Researcher: The target is replication protein a3 from Anaeramoeba flamelloides: MTGRIIKRVTWKDIFNFDGQTVRIVGEVANQQDNVVTLRLPENNTLTVQREQGSQNYGSQIVELVVKVVENQLQEKQFTNFSPKFDLQLYYQTIELTKQFSDVF

The starting design is a 93-residue minibinder: QNRRRLLRFLRSIAREFRRVFRKYRREHGADLTVLLAIEADGNKIILEVYIERDPDEEYDEEEEEEALFRILERFRVRALKRGFDVYILIYNQ

In silico complex, binder last:
């Protein structure tokens, strides 16, 4: 069952999910051809590989569904988030769920 | 939005979920997995609740989902009174 659930992860633990598909949210800081750099809170960034010909993002803030392959992130799907989306709150909420791992 | 208020509220419901889910597991023999999310536009909290149970057990799926929803609806009402919109999605697996 847990293999069907796409977990929401942070920059602190995303590479612990090798071989899995997870969700992250970030601000698009740089975009070159097949590579996007996401800015996350606390001056953290993640680099994600996109497939050639991928649709352009329609927002500064996006949610990416990514497959973790060793130290590389491969985009599988994206969703445009509101440009006013509170990234800090989003990741603080994920950190809160870690304090209640018997529930979340 | 009021970040501190929301986090305080989420922490309080997390503590209560711990008790509620232990009771639910004892009384219904099902594991619950909860994912907490914030909707893309930032205004709503989403609770995705997955019910897992022994596939060999016979049970009334609709009755169980209704009972769980009634339990969770109390949290949604408390959230609304505090100005937080919460969506509850229940998946019986």
């Amino acid at each position: 069952m847990t293999g069907r659930i796409i977990k929401r992860v942070t920059w602190k633990d995303i590479f612990n999910f090798d071989g899995q598909t997870v969700r992250i949210v970030g601000e698009v800081a740089n975009q070159q051809d097949n590579v996007v750099t996401l800015r996350l809170p606390e001056n953290n960034t993640l680099t994600v590989q996109r497939e050639q010909g991928s649709q352009n993002y329609g927002s500064q803030i996006v949610e990416l569904v990514v497959k973790v392959v060793e130290n590389q992130l491969q985009e599988k799907q994206f969703t445009n988030f509101s440009p006013k989306f509170d990234l800090q709150l989003y990741y603080q909420t994920i950190e809160l769920t870690k304090q209640f791992s018997d529930v979340f | 939005q009021n970040r501190r208020r929301l986090l305080r509220f989420l922490r309080s419901i997390a503590r209560e979920f711990r008790r509620v889910f232990r009771k639910y597991r004892r009384e219904h023999g099902a594991d619950l997995t909860v994912l907490l999310a914030i909707e893309a536009d930032g205004n709503k909290i989403i609770l995705e609740v997955y019910i897992e149970r022994d596939p060999d057990e016979e049970y009334d799926e609709e009755e169980e989902e209704e009972a769980l929803f009634r339990i969770l609806e109390r949290f949604r009402v408390r959230a609304l009174k505090r100005g937080f919109d919460v969506y509850i999605l229940i998946y019986n697996q």

How does it sit on the target?

Modeller: Every structure and binding effect here is computed, with nothing measured in an assay. The binder's first helix lies along target L89, Q92 and L96 and reaches F100, V103 and F104 in the target's tail. Its first two strands meet target I5 and R8, and the first also covers F85, T93 and T97. Binder R3, R18 and E48 form salt bridges with target D86, D102 and R8, respectively.

Researcher: Each step changes the best design so far, the parent. What comes of L35M and E52D, in the first and second strands?

Modeller: Predicted binding is about the same, so the parent stays. Methionine keeps leucine's hydrophobic contact with target I5. The shorter aspartate lets go of target M1, and binder T33 leaves target I5, at little apparent cost.

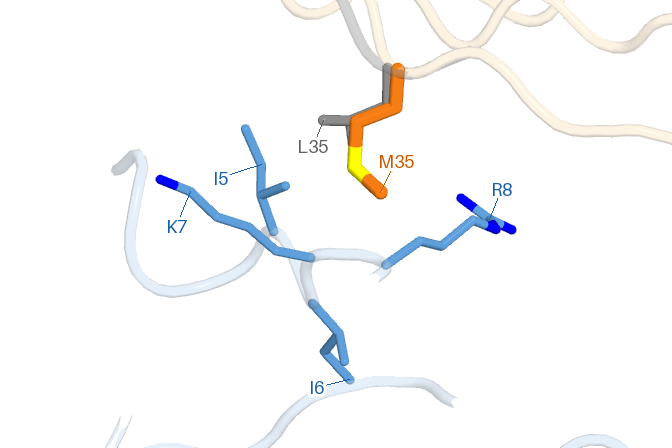
L35M beside target I5 to R8, with the old side chain gray, the new one orange and target residues blue. Dashes in these pictures mark polar contacts in a single prediction; the text counts only contacts that most of the models share.

Researcher: And L7V, in the first helix?

Modeller: It is predicted to bind far worse. Leucine rests against target L89 and Q92, whereas the variant cannot be placed reliably. Valine's shorter reach and poorer fit to helices may both matter.

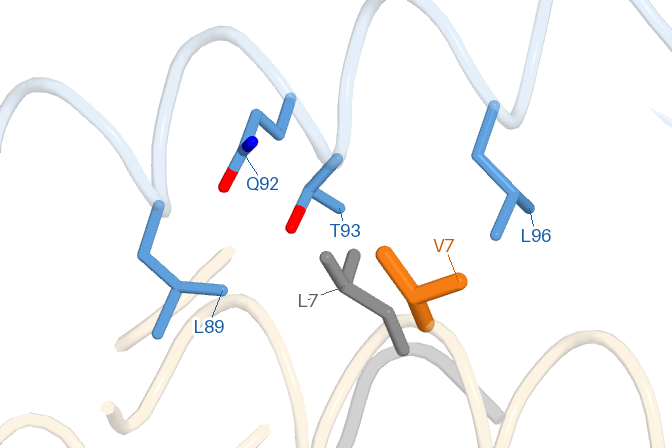
L7V overlaid on the parent's pose, near target L89 and Q92.

Researcher: What about R18Q with R22E, further along that helix?

Modeller: Predicted binding is weaker. Glutamine keeps R18's neighbours but replaces its salt bridge to target D102 with a hydrogen bond, and position 22 loses a faint contact with D102. Making the binder more negative near this aspartate probably hurts.

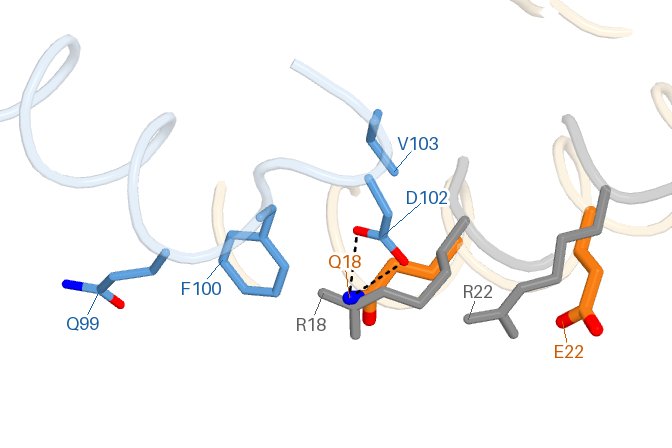
R18Q and R22E near target F100, D102 and V103.

Researcher: How do the strand changes L36R and E52G fare?

Modeller: The pair is predicted to bind much worse, with no dependable pose. Binder L36 nestles among target T93, T97 and F104, where a charge would plausibly be costly. Glycine also removes the side chain touching target M1, so the causes cannot be separated.

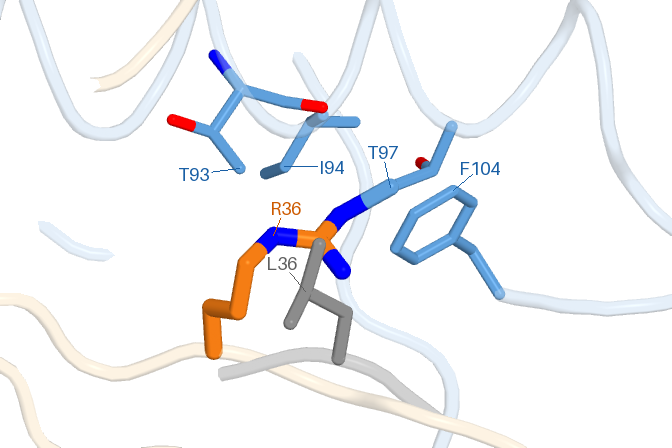
L36R among target T93, I94, T97 and F104.

Researcher: What does E39K do, in the loop after the first strand?

Modeller: It makes predicted binding far weaker, and the binder's placement becomes uncertain. The glutamate only grazes target F85, so contacts do not explain this. Repulsion from nearby target R8 is one possibility.

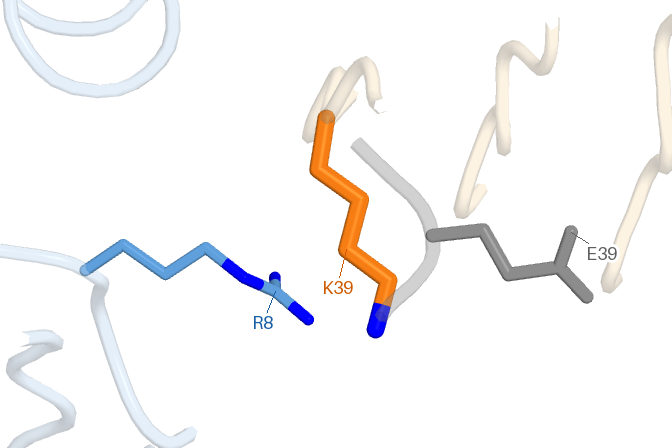
E39K overlaid on the parent's pose, near target R8.

Researcher: And Y50F with E52Q, both in the second strand?

Modeller: Predicted binding hardly moves. Phenylalanine still meets target I5, suggesting the tyrosine hydroxyl is dispensable. Position 52 trades target M1 for glancing contacts with T2 and I5.

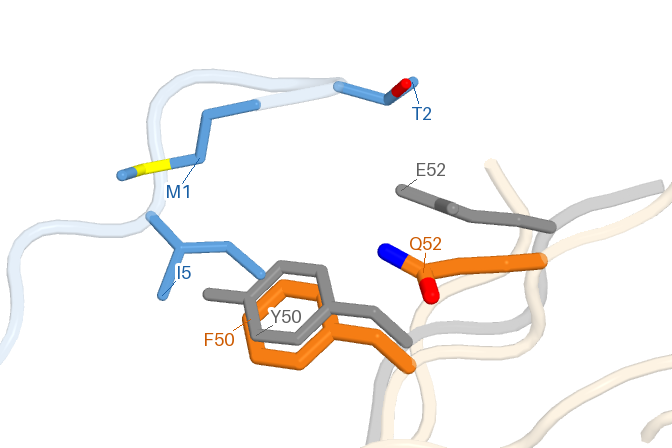
Y50F and E52Q near target M1, T2 and I5.

Researcher: What about F17Y in the first helix with E48Y in the second strand?

Modeller: Predicted binding is much weaker, and no trustworthy pose emerges. F17Y adds a hydroxyl to a ring facing hydrophobic target V103 and F104, while E48Y removes the charge paired with target R8. Either could be responsible.

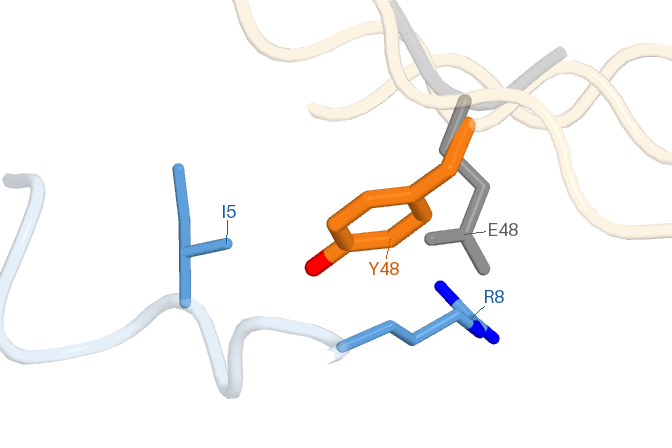
E48Y overlaid on the parent's pose, near target I5 and R8.

Researcher: How about R11H and R18N, in the first helix?

Modeller: This variant is predicted to bind worse. Histidine preserves contact with target L96 and F100, but asparagine keeps only V103, losing F100 and the D102 salt bridge. That loss may outweigh new contacts elsewhere, including a hydrogen bond from binder R3 to target Q88.

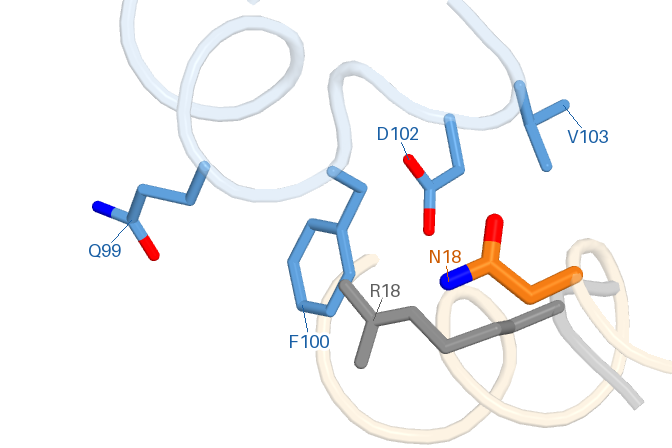
R18N near target F100, D102 and V103.

Researcher: And Y50V alone?

Modeller: Predicted binding is essentially unchanged. Valine only brushes target I5, where the ring rested, and binder E48 loses its salt bridge to target R8. Neither interaction seems essential here.

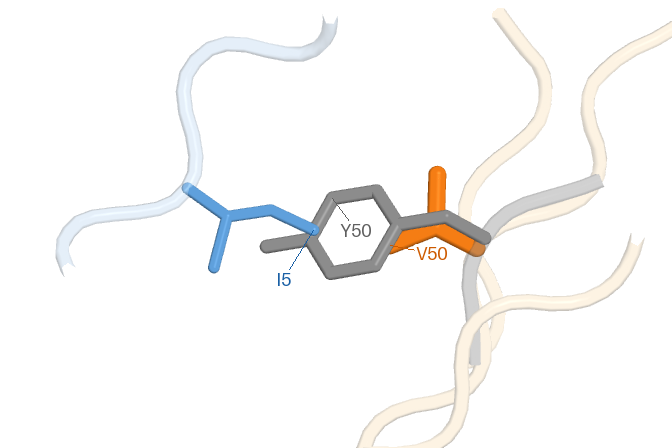
Y50V beside target I5.

Researcher: What follows from R3L, early in the first helix, with the loop change A40Y?

Modeller: Far weaker predicted binding. Leucine retains target L89 but gives up Q88 and the D86 salt bridge. Tyrosine touches target F81, as alanine does. The lost charge pair, crowding in the loop, or both may be to blame.

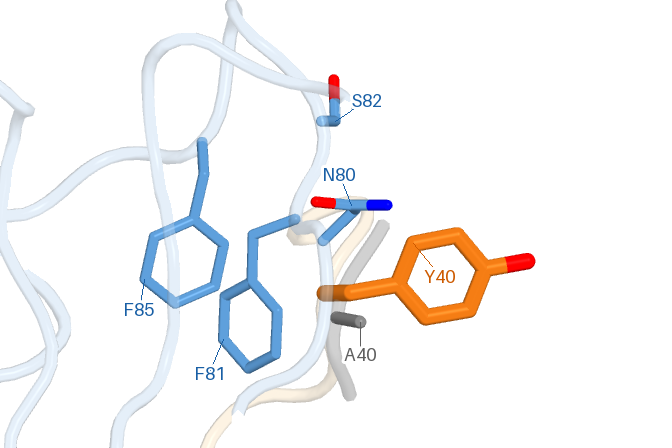
A40Y near target N80, F81, S82 and F85.

Researcher: What about V34A, in the first strand?

Modeller: It is predicted to bind better and becomes the parent. Alanine keeps the contact with target F104 and gains a backbone-to-backbone hydrogen bond with V103, perhaps because a smaller side chain lets the chains approach. Binder R18 also bonds to the backbone of target Q99, though binder T33 and E48 lose their links to target I5 and R8.

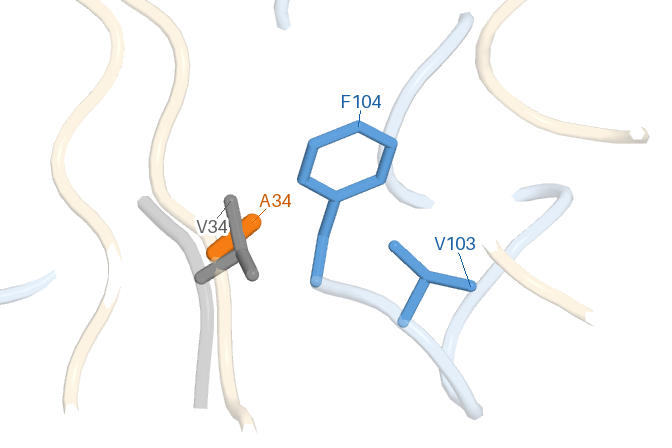
V34A beside target V103 and F104.

Researcher: And A37V, along the same strand?

Modeller: Predicted binding stays about level, and the change is not kept. Either side chain touches target R8. Neighbouring contacts shift, with binder I38 exchanging target F85 for T93 and binder L36 losing target T97, so the added bulk seems to bring no net benefit.

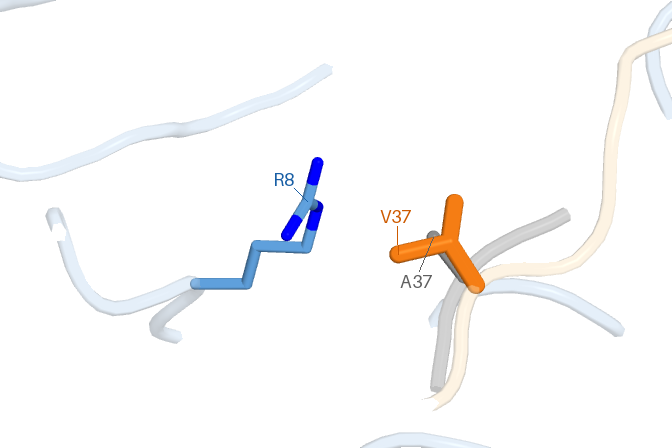
A37V beside target R8.

Researcher: How do L7F and L35K do together?

Modeller: They are predicted to make binding far weaker. Phenylalanine adds target T93 to leucine's L89 and Q92, and lysine still touches target I5, so the contacts offer little explanation. The ring might fit awkwardly, or lysine might be repelled by target K7 and R8.

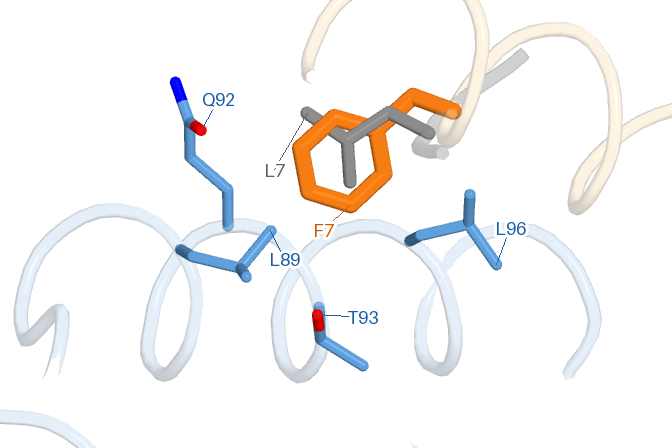
L7F near target L89, Q92, T93 and L96.

Researcher: What about F17L in the first helix with I38P in the first strand?

Modeller: Predicted binding is stronger, and both changes enter the parent. Leucine maintains the contact with target V103. Proline keeps isoleucine's contacts with target F85 and L89 and adds Y90 and T93, suggesting its compact ring suits this largely hydrophobic patch. Binder R22 also gains a salt bridge to target D102. Neither change can be credited alone.

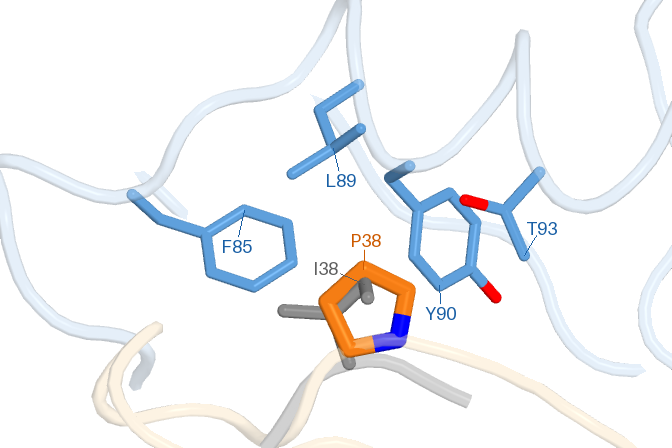
I38P among target F85, L89, Y90 and T93.

Researcher: And L32F, in the first strand?

Modeller: The design is predicted to bind worse. Leucine lightly touches target V103, while phenylalanine finds no lasting partner. Other binder residues gain contacts with the target's tail, so the reason is unclear.

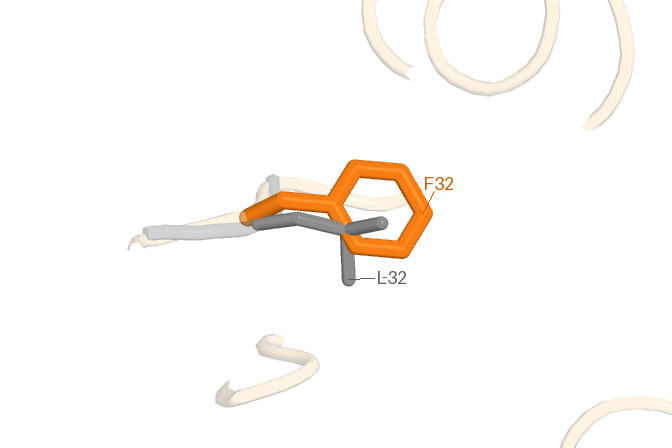
L32F, with no target residue close enough to draw.

Researcher: What if L32F comes with R15F, in the first helix?

Modeller: Again, predicted binding is weaker than the parent's. Position 15 still meets target F100, and position 32 still skims V103. The contacts reveal no clear cause, but the added ring does not rescue L32F.

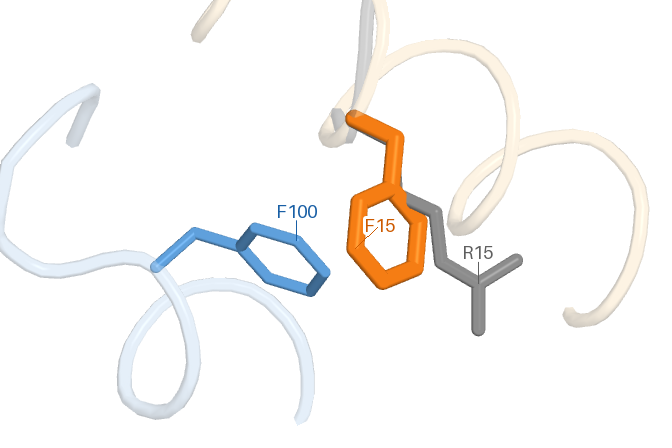
R15F beside target F100.

Researcher: How about L35Q with the loop change D41E?

Modeller: The pair is predicted to bind better and is carried forward. Where leucine leans on target I5, glutamine lies against K7 and hydrogen-bonds to the backbones of I6 and R8, with a further bond to R8. Position 41 just brushes target S82 either way. The new polar bonds are the likelier explanation, although this step does not isolate them.

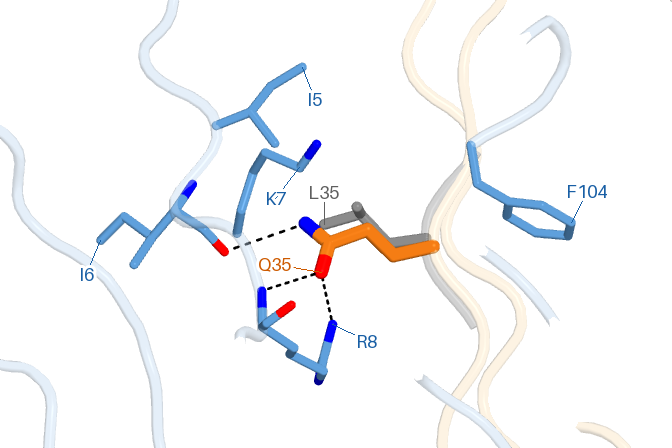
L35Q near target I5, I6, K7 and R8.

Researcher: And R3A with A37V?

Modeller: Predicted binding weakens, so the parent stands. Position 3 loses target Q88 and the D86 salt bridge, while position 37 keeps target R8 but loses Y90. Binder A40 also loses its backbone hydrogen bond to target S82. Since A37V is roughly neutral on an earlier parent, suspicion falls on R3A, though valine may fit differently beside binder P38.

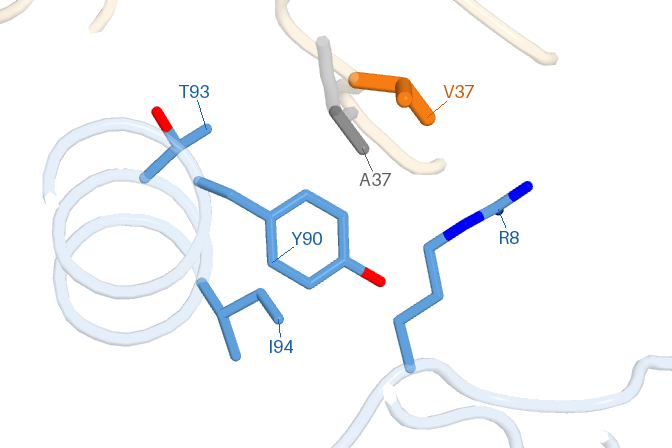
A37V near target R8, Y90, T93 and I94.

Researcher: Which design comes out best overall?

Modeller: The one carrying F17L, V34A, L35Q, I38P and D41E. It is predicted to bind far better than the start, with a confidently modelled interface: QNRRRLLRFLRSIARELRRVFRKYRREHGADLTAQLAPEAEGNKIILEVYIERDPDEEYDEEEEEEALFRILERFRVRALKRGFDVYILIYNQ

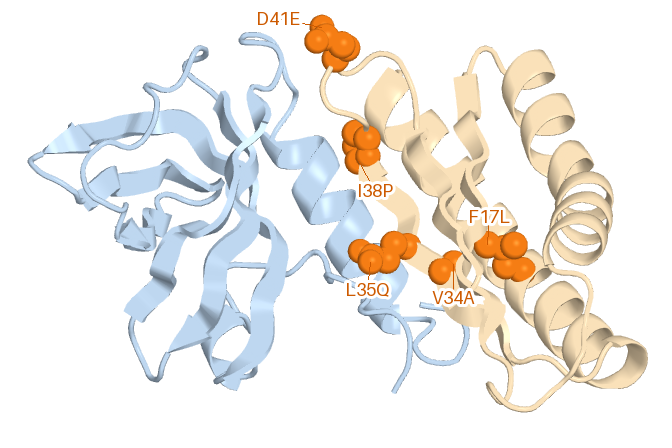
The final complex, with the target pale blue, the binder pale orange and side chains differing from the start as orange spheres.

Researcher: So what does this target want from a binder?

Modeller: The predictions favor hydrophobic cover for the target's helix and tail. Binder L6, L7 and P38 gather around target L89, while binder A14, L17, F21 and L36 cover target F100, V103 and F104. Positive charges flank that surface, with binder R3 facing target D86 and binder R18 and R22 facing target D102.

Along the binder's first strand, they favor a small residue at 34, which appears to permit backbone pairing, and probably a neutral hydrogen-bonding side chain at 35. Binder positions 50 and 52 tolerate some variety.

They disfavor valine at binder position 7, phenylalanine at 32 and lysine at 39. On the less certain evidence of paired changes, they also argue against removing binder R3 or R18, placing positive charge at 35 or 36, or putting large rings at 7 or 40.